# Designing an antibody Fv against a bacterial DUF2019 protein

The target is a bacterial DUF2019 domain-containing protein, possibly a single domain of it.

Target sequence: MTIDEIKIAYRMHATAHGKATMTGDYKAANRSHDELVALVPVMRSFGEAGTAALRELTEDADEAVVCWSATHLLASDEGKALGALEPLARKPGPIGFNAKMVIQQWKKGELPLP

Starting Fv: VH: QVQLVQSGAEVKKPGESVKVSCKASGYTYTNYFIHWVRQAPGQGLEWMGWIIFLYLSAQYNEKFKGRVTITADKSTSTAYMELSSLRSEDTAVYYCARQDYSGLYWGQGTTVTVSS VL: DIQMTQSPSSLSASVGDRVTITCKASQNIDSYLAWYQQKPGKAPKLLISSASTLQSGVPSRFSGSGSGTDFTLTISSLQPEDFATYFCQQDYDFTATFGQGTKVEIK

The predicted pose of the binder on its target:
């Protein structure tokens, strides 16, 4: 896969995860979660191009895409990642809750990243 | 709908251990603190700790640290709470509760009676 | 740790009365507070999330208010099925700290 194909797939799965989370479709949410986690080693194999793709994804219009990509960006660019997560964590609902949890676990050193 | 089903009632002697299970169904990976909370007869709710299934990461109330172990098996979607060195004051109903963005959703409770 | 102090610890009231229960947090918890109803022999039931959001299926006579450190649960017209113990719970830092409970008894 090219880096552009990986970004498209990442955005698609993150959007699907956000929709499934909002509707309570746990099977679809868990499937999308697994697909996103599986893309991280592939993106990492592109080195800085993979990191740059994650940075770009943190500026997406879809908050689920922002939350996922910022989470995966934490180890490579903490400042950019937290800058994207902190505004989300102040919002009500499932994405805000997930962002709040990610920030808390990261600051404790307990957030496992793929 | 997430459902939590706990293991059955236990009768124990002082000094023994108890392990309570909590099977979760219908949950998503990204919204799961499973809390353990106990309630002694006529008393309030006392938080014991939680586990995140996704990470298998647990935290404990300092009061119980050293006596409580919270674990989970992702393949069976089951959380466990084990309390060791039981005393009569550990007699309580033990609840698991799923936390999401809206609050806690509780299992049916497991009565643990510690008597000599 | 965040401590939650509930008052009163118990009260007796008649059907139709307005009942008010308060909960105080030891620090600012914004609106991260939930209210639960517990009947004898049953697990607690979530009534109100985020200080004021009524859960589906909960009668409209229940309401919550407050933010910061001071919170209130109100039952506008007490019904026979409302005798129960009520708990507040902070949802701010994921440590699930509860108030000591308020037992509501129907005269």
């Amino acid at each position: 896969m090219t880096i552009d194909e990986i970004k498209i797939a990442y955005r698609m799965h993150a959007t699907a995860h956000g929709k499934a989370t909002m509707t309570g479709d746990y099977k679809a949410a868990n499937r999308s979660h697994d697909e996103l986690v599986a893309l991280v080693p592939v993106m990492r194999s592109f080195g800085e191009a993979g990191t740059a793709a994650l940075r770009e994804l943190t500026e997406d219009a879809d908050e689920a895409v922002v939350c996922w990509s910022a989470t995966h960006l934490l180890a490579s660019d903490e400042g950019k990642a937290l800058g994207a997560l902190e505004p989300l964590a102040r919002k009500p609902g499932p994405i805000g809750f997930n962002a709040k949890m990610v920030i808390q676990q990261w600051k404790k050193g307990e957030l496992p990243l793929p | 709908q997430v459902q939590l089903v706990q293991s059955g009632a236990e009768v124990k002697k002082p000094g023994e251990s108890v392990k309570v299970s909590c099977k979760a169904s219908g949950y998503t990976y990204t919204n799961y603190f499973i809390h353990w909370v106990r309630q002694a007869p006529g008393q309030g709710l006392e938080w014991m700790g939680w586990i995140i299934f996704l990470y298998l990461s647990a935290q404990y109330n300092e009061k119980f640290k050293g006596r409580v172990t919270i674990t989970a098996d992702k393949s069976t979607s089951t959380a466990y709470m084990e309390l060791s060195s039981l005393r009569s004051e550990d007699t309580a109903v033990y609840y698991c509760a799923r936390q999401d963005y809206s609050g806690l959703y509780w299992g049916q409770g497991t009565t643990v009676t510690v008597s000599s | 740790d965040i401590q939650m102090t509930q008052s009163p610890s118990s009260l007796s009231a008649s059907v139709g009365d307005r009942v008010t229960i308060t909960c105080k947090a030891s620090q600012n918890i914004d609106s991260y507070l939930a209210w639960y109803q517990q009947k004898p022999g049953k697990a607690p039931k979530l009534l109100i999330s985020s200080a004021s959001t009524l859960q589906s299926g909960v009668p409209s006579r229940f309401s919550g208010s407050g933010s910061g450190t001071d919170f209130t649960l109100t039952i506008s017209s007490l019904q026979p099925e409302d005798f129960a113990t009520y708990f507040c719970q902070q949802d701010y830092d994921f440590t699930a700290t509860f108030g000591q409970g308020t037992k509501v008894e129907i005269k």

The site is mostly helical. It combines an N-terminal stretch of the target around Tyr26 to Asp34 with a C-terminal region from Ala89 to Pro112. Binder residues carry a VH or VL label, and numbering is sequential along each chain, not by an antibody scheme. All structures and binding outcomes here are computed, not measured. Each design modifies the best so far, called the working design.

## CDR-H2 and CDR-L1

We begin with VH W50Y, replacing a tryptophan that only grazes target Gln105 and Lys108. The swap is predicted to boost binding and is kept. The tyrosine hydrogen-bonds to target Gln105, and some contacts rearrange elsewhere. A smaller ring with a hydroxyl at its tip probably suits these polar neighbours better than the indole.

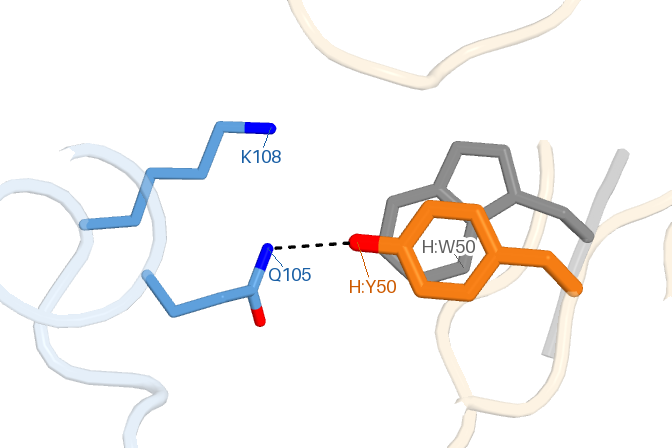
VH W50Y is shown with the old side chain in gray, the new one in orange, and target Gln105 and Lys108 in blue. Each close-up shows one of several predicted models, with close polar atoms joined by dashes; only those that persist from model to model count as bonds in the text.

VL Y32F removes the hydroxyl from a ring lying against target Lys100. This design ranks higher and becomes the working design. The phenylalanine still meets that lysine, but the pose shifts and VH Ser57 gains a hydrogen bond to target Glu110. The benefit may come from this repositioning.

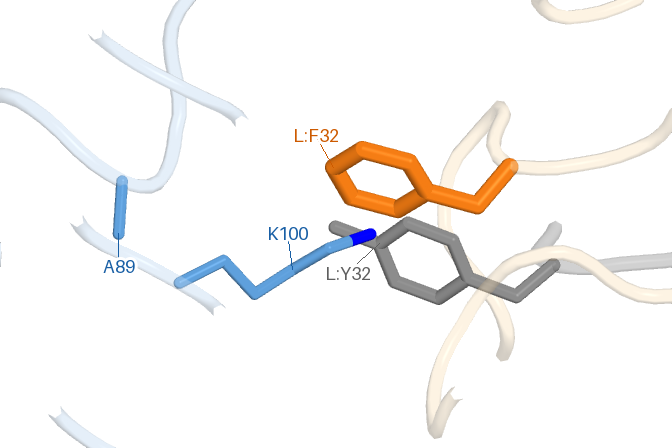
VL Y32F is shown with target Ala89 and Lys100.

## The VH loops around target Phe97 and Met101

VH Y29F/I52T changes a tyrosine that brushes target Asn30 and an isoleucine seated against target Met101 and Gln105. Predicted binding is reduced, and the pair is dropped. VH Phe29 meets target Asn30 and His33, with a backbone hydrogen bond to the former, while VH Thr52 keeps only faint contact with target Gln105. Lost hydrophobic packing on the methionine is a plausible cause, though the swaps are not separated.

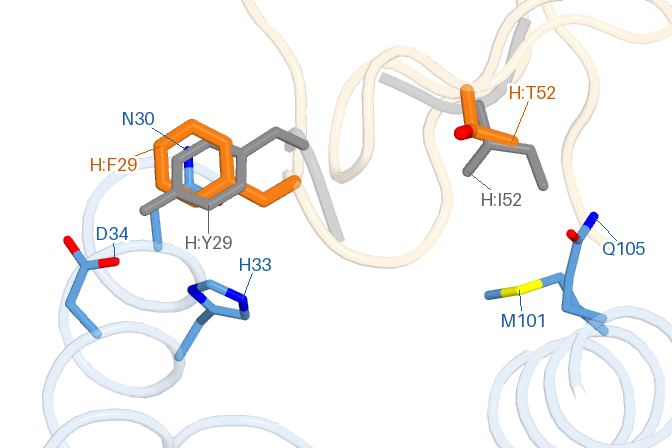
VH Y29F/I52T appears with target Asn30, His33, Asp34, Met101 and Gln105.

In VH Y27Q/Y101V, the first tyrosine scarcely reaches target Tyr26, and the second covers target Gly93, Pro94 and Phe97. The design ranks far lower. The glutamine rests against target Tyr26 and the valine keeps the old ring's partners, while VL Phe94 loses target Gln104. A short, branched side chain may cover this nonpolar patch less fully than a flat ring, although either swap could contribute.

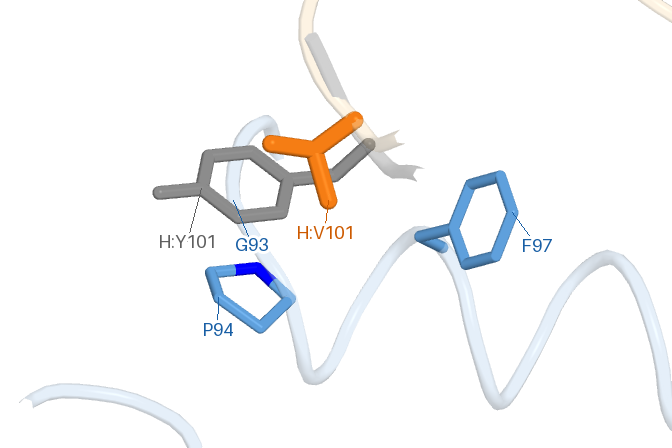
VH Y101V appears with target Gly93, Pro94 and Phe97.

VH F33S replaces a ring nestled against target Phe97 and Met101. The predicted effect is negative. Serine makes no lasting contact with the target, probably because it is too short and polar to engage these hydrophobic side chains.

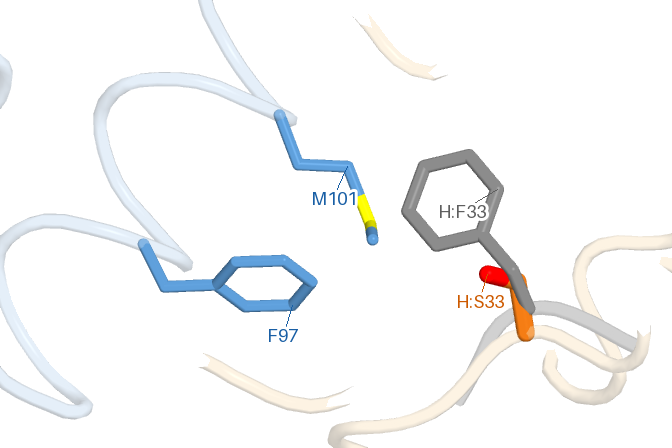
VH F33S is shown beside target Phe97 and Met101.

VH T30V/Y101R alters a threonine in faint contact with target Asn30 and His33, along with the tyrosine over target Gly93, Pro94 and Phe97. Predicted binding is greatly reduced. The pose shifts, the valine meets target Tyr26, and the arginine lies on the tyrosine's former patch. A flexible, charged chain is probably a poor substitute for a ring there, but the valine may share the blame.

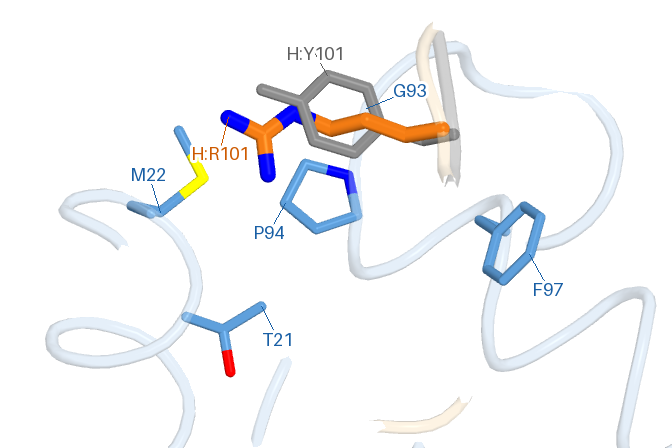
VH Y101R is drawn with target Thr21, Met22, Gly93, Pro94 and Phe97.

## CDR-H1 beside target Asn30

The working design still carries only VH W50Y and VL Y32F. VH Y29R replaces the tyrosine that brushes target Asn30, and predicted binding is essentially unchanged. The arginine lies against that asparagine and forms a salt bridge with target Asp34. The cost of stripping water from the charges may cancel their attraction.

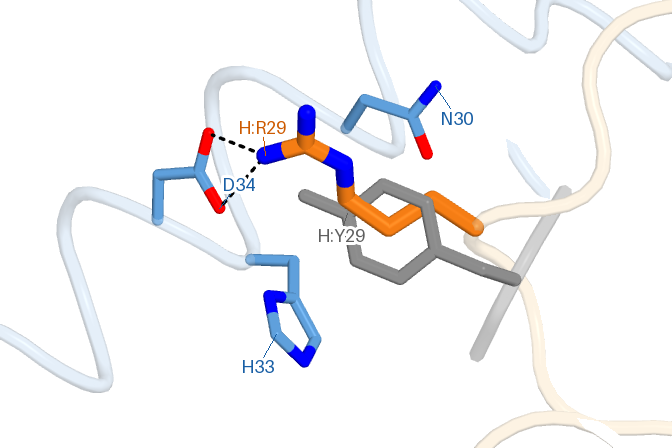
VH Y29R is shown with target Asn30, His33 and Asp34.

VH Y29D puts the opposite charge in place of the same lightly engaged tyrosine. It ranks about level with the working design. The aspartate skims target Tyr26 and Asn30, and VH Thr28 gains a backbone hydrogen bond to the latter. Tolerance of both charges suggests a position open to solvent. Neither swap is kept.

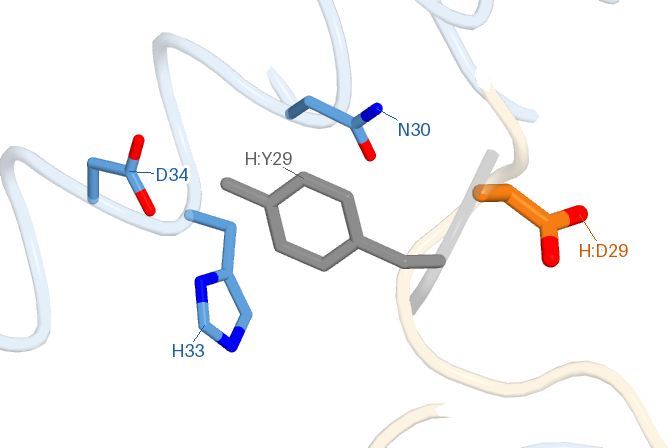
VH Y29D is shown with target Asn30, His33 and Asp34.

## CDR-H2 and the target's C-terminal tail

VH Y55N replaces a ring that spans target Met101, Gln105, Leu111 and Pro112. The swap is predicted to diminish binding. Asparagine retains target Pro112 and hydrogen-bonds to the backbone of target Glu110, but this apparently does not repay the lost nonpolar packing.

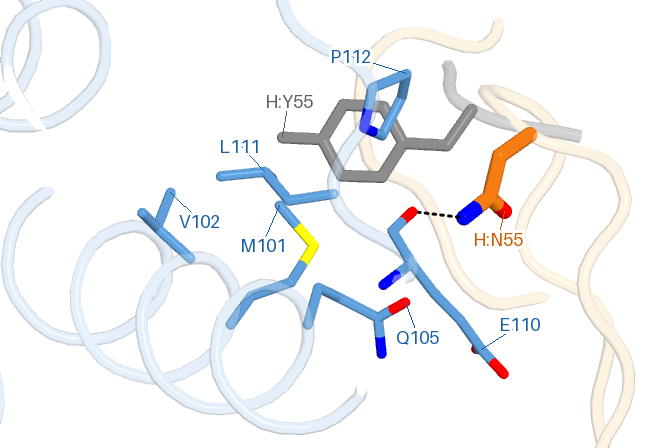
VH Y55N appears with target Met101, Gln105, Glu110, Leu111 and Pro112.

VH Y55L exchanges the same broadly contacting ring for leucine. The ranking hardly moves, and tyrosine stays. Leucine sits against target Gln105 and Pro112. Compared with asparagine, it suggests that hydrophobic bulk matters more here than aromaticity.

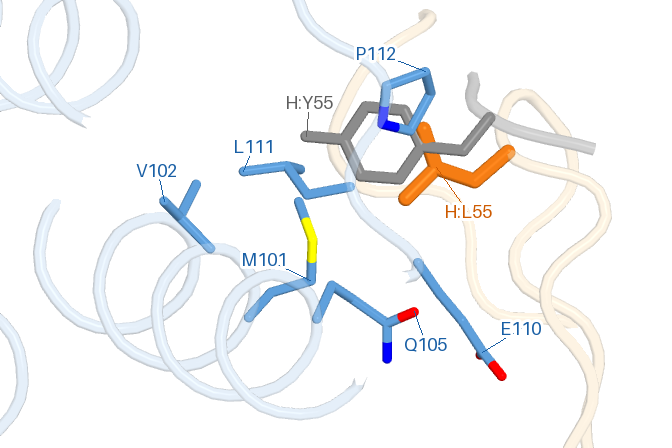
VH Y55L appears with target Met101, Gln105, Glu110, Leu111 and Pro112.

## CDR-H1 and CDR-L3

VH N31P/VL Y92E replaces an asparagine hydrogen-bonded to target Asn98 and a tyrosine that grazes target Lys100. Predicted binding is improved, and both swaps enter the working design. The proline presses against target Met101, while the glutamate forms a salt bridge with target Arg90 and a backbone hydrogen bond to target Lys100. An acid plausibly suits this basic patch, and proline may stiffen its loop, but this design cannot apportion the gain.

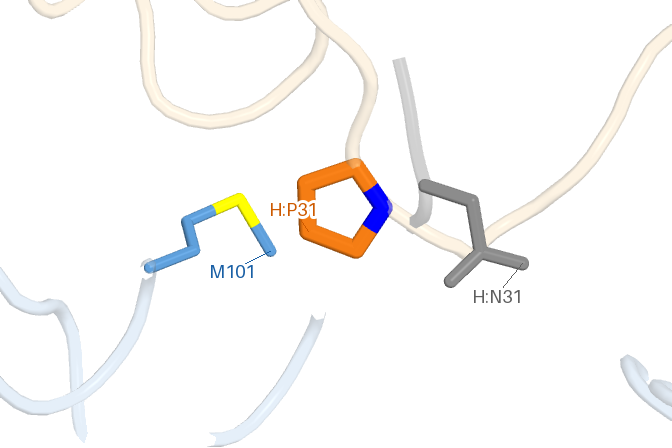
VH N31P is shown with target Met101, with the old binder laid onto the new pose.

Next is VH Y29Q. In the current working design, the tyrosine lies along target Asn30, His33 and Asp34, with a backbone hydrogen bond to the asparagine. The predicted effect is neutral, and the swap is not kept. Glutamine preserves that bond and the histidine contact, and hydrogen-bonds to target Asp34, apparently an even trade for the ring's packing.

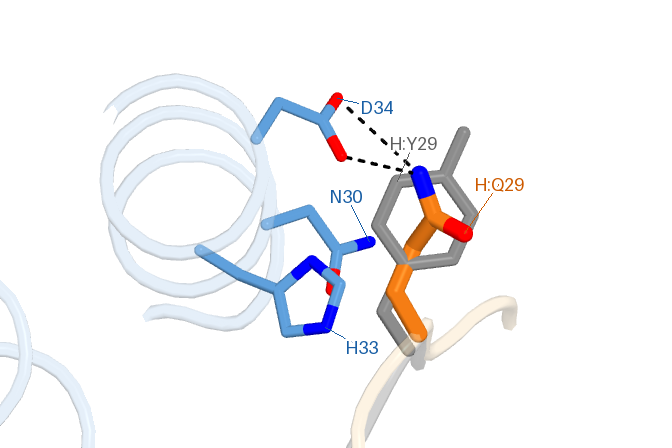
VH Y29Q is drawn with target Asn30, His33 and Asp34.

VH T28D changes a threonine at the fringe of target Tyr26 and Asn30. The design ranks about the same, so threonine remains. Aspartate leans on target Tyr26 but finds no charged partner, which may explain the indifference.

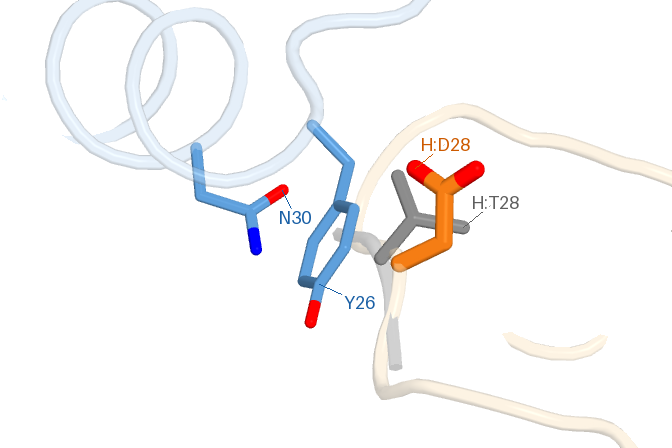
VH T28D is drawn with target Tyr26 and Asn30.

## The VH loops along the target's C-terminal helix

VH Y27V/I52F replaces a tyrosine that skims target Tyr26 and Asn30, and the isoleucine against target Met101 and Gln105. The design ranks much worse. Valine is as loosely engaged as its predecessor, and phenylalanine retains only the methionine. VH Pro31 loses target Met101, while VH Tyr50 and Ser57 lose hydrogen bonds to target Gln104 and Gln105, respectively. The larger ring may crowd its neighbours, though its effect is not isolated.

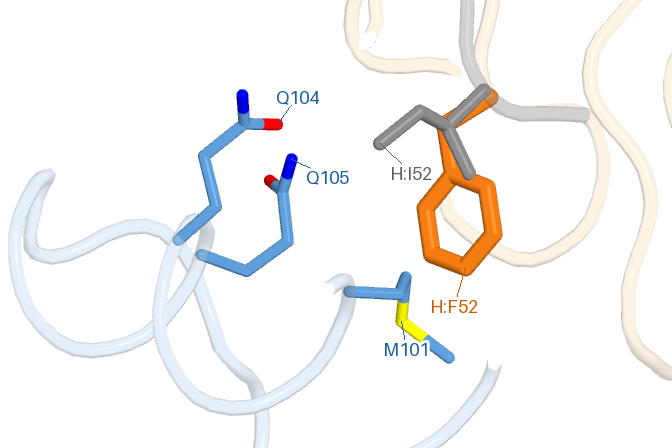
VH I52F is shown with target Met101, Gln104 and Gln105.

VH F33R puts arginine in place of the ring against target Phe97 and Met101. The predicted effect is strongly negative. Arginine trades that packing for a hydrogen bond to target Gln104. VH Tyr50 loses its bonds to target Gln104 and Lys108, and VH Ile52 loses target Met101. The long, charged chain seems both to abandon the hydrophobic patch and to disturb the polar network beside it.

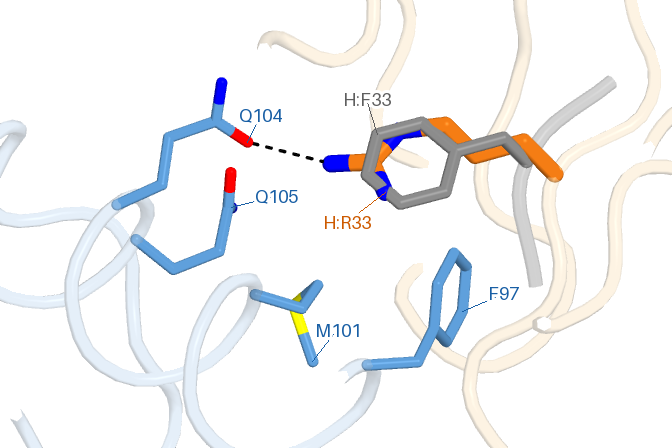
VH F33R is shown with target Phe97, Met101, Gln104 and Gln105.

VH Y55F/L104D changes the tyrosine now against target Gln105, Leu111 and Pro112, plus a CDR-H3 leucine with no persistent target contact. It ranks far lower. Phenylalanine keeps the ring's partners and adds target Met101, and the aspartate stays off the target. Elsewhere, VH Tyr50, VH Tyr101 and VL Phe32 lose contact with target Lys108, Gly93 and Arg90, respectively. The swapped residues' own contacts do not explain the drop; the new charge may unsettle CDR-H3 or the pairing of VH with VL.

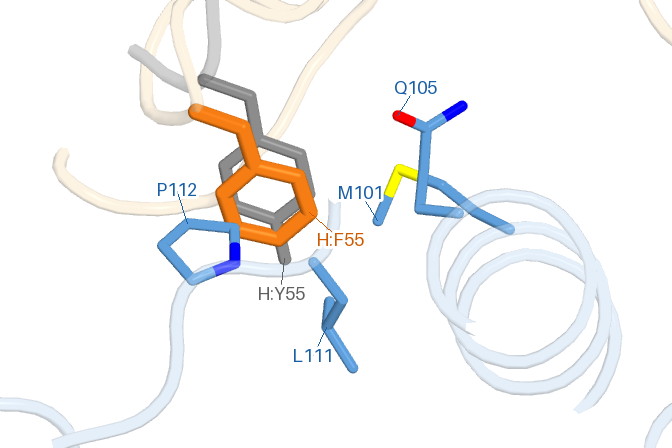
VH Y55F appears with target Met101, Gln105, Leu111 and Pro112.

VH P31S replaces the proline resting on target Met101. Predicted binding is about unchanged, and proline is retained. Serine only brushes target Asn98, so the proline's packing appears dispensable. This hints that VL Y92E supplies the earlier joint gain, although that swap is never tested alone.

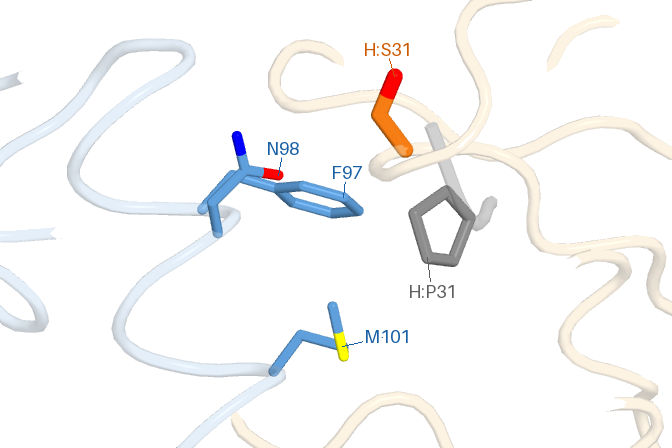
VH P31S appears with target Phe97, Asn98 and Met101.

## The whole interface

The best design carries VH N31P/W50Y and VL Y32F/Y92E. It ranks far higher than the starting Fv, and its interface is predicted with moderate confidence.

Final Fv: VH: QVQLVQSGAEVKKPGESVKVSCKASGYTYTPYFIHWVRQAPGQGLEWMGYIIFLYLSAQYNEKFKGRVTITADKSTSTAYMELSSLRSEDTAVYYCARQDYSGLYWGQGTTVTVSS VL: DIQMTQSPSSLSASVGDRVTITCKASQNIDSFLAWYQQKPGKAPKLLISSASTLQSGVPSRFSGSGSGTDFTLTISSLQPEDFATYFCQQDEDFTATFGQGTKVEIK

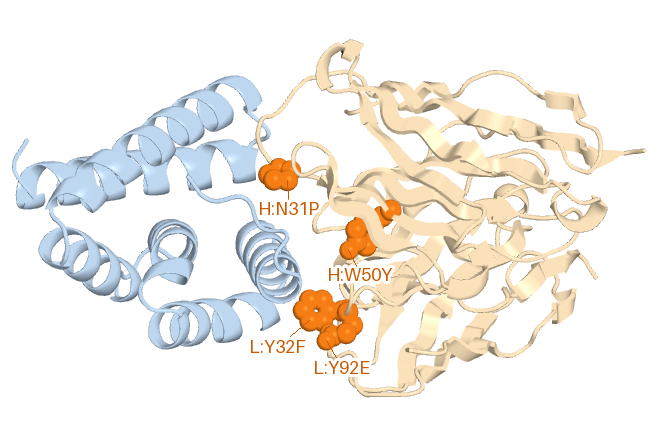
The final complex is shown with the target in pale blue, the binder in pale orange and the changed side chains as orange spheres.

The predictions favor a hydrophobic centre over target Pro94, Phe97 and Met101, built from aromatic rings at VH 33 and VH 101, with the unvaried VL Phe94 alongside. They favor keeping a medium-sized nonpolar side chain at VH 52, though the evidence there and at VH 101 comes from paired swaps. Against the target's tail, VH 55 does best with tyrosine or leucine.

Around that centre, the predictions favor tyrosine at VH 50 for hydrogen bonding to target Gln104 and Lys108, and phenylalanine at VL 32 and probably glutamate at VL 92 near target Arg90. VH 28, 29 and 31 appear tolerant. The changes to avoid are small polar or charged residues in the centre and, less certainly, extra bulk at VH 52 or an acid at VH 104. On this target, a new hydrogen bond is not expected to make up for lost hydrophobic packing in the core of the interface.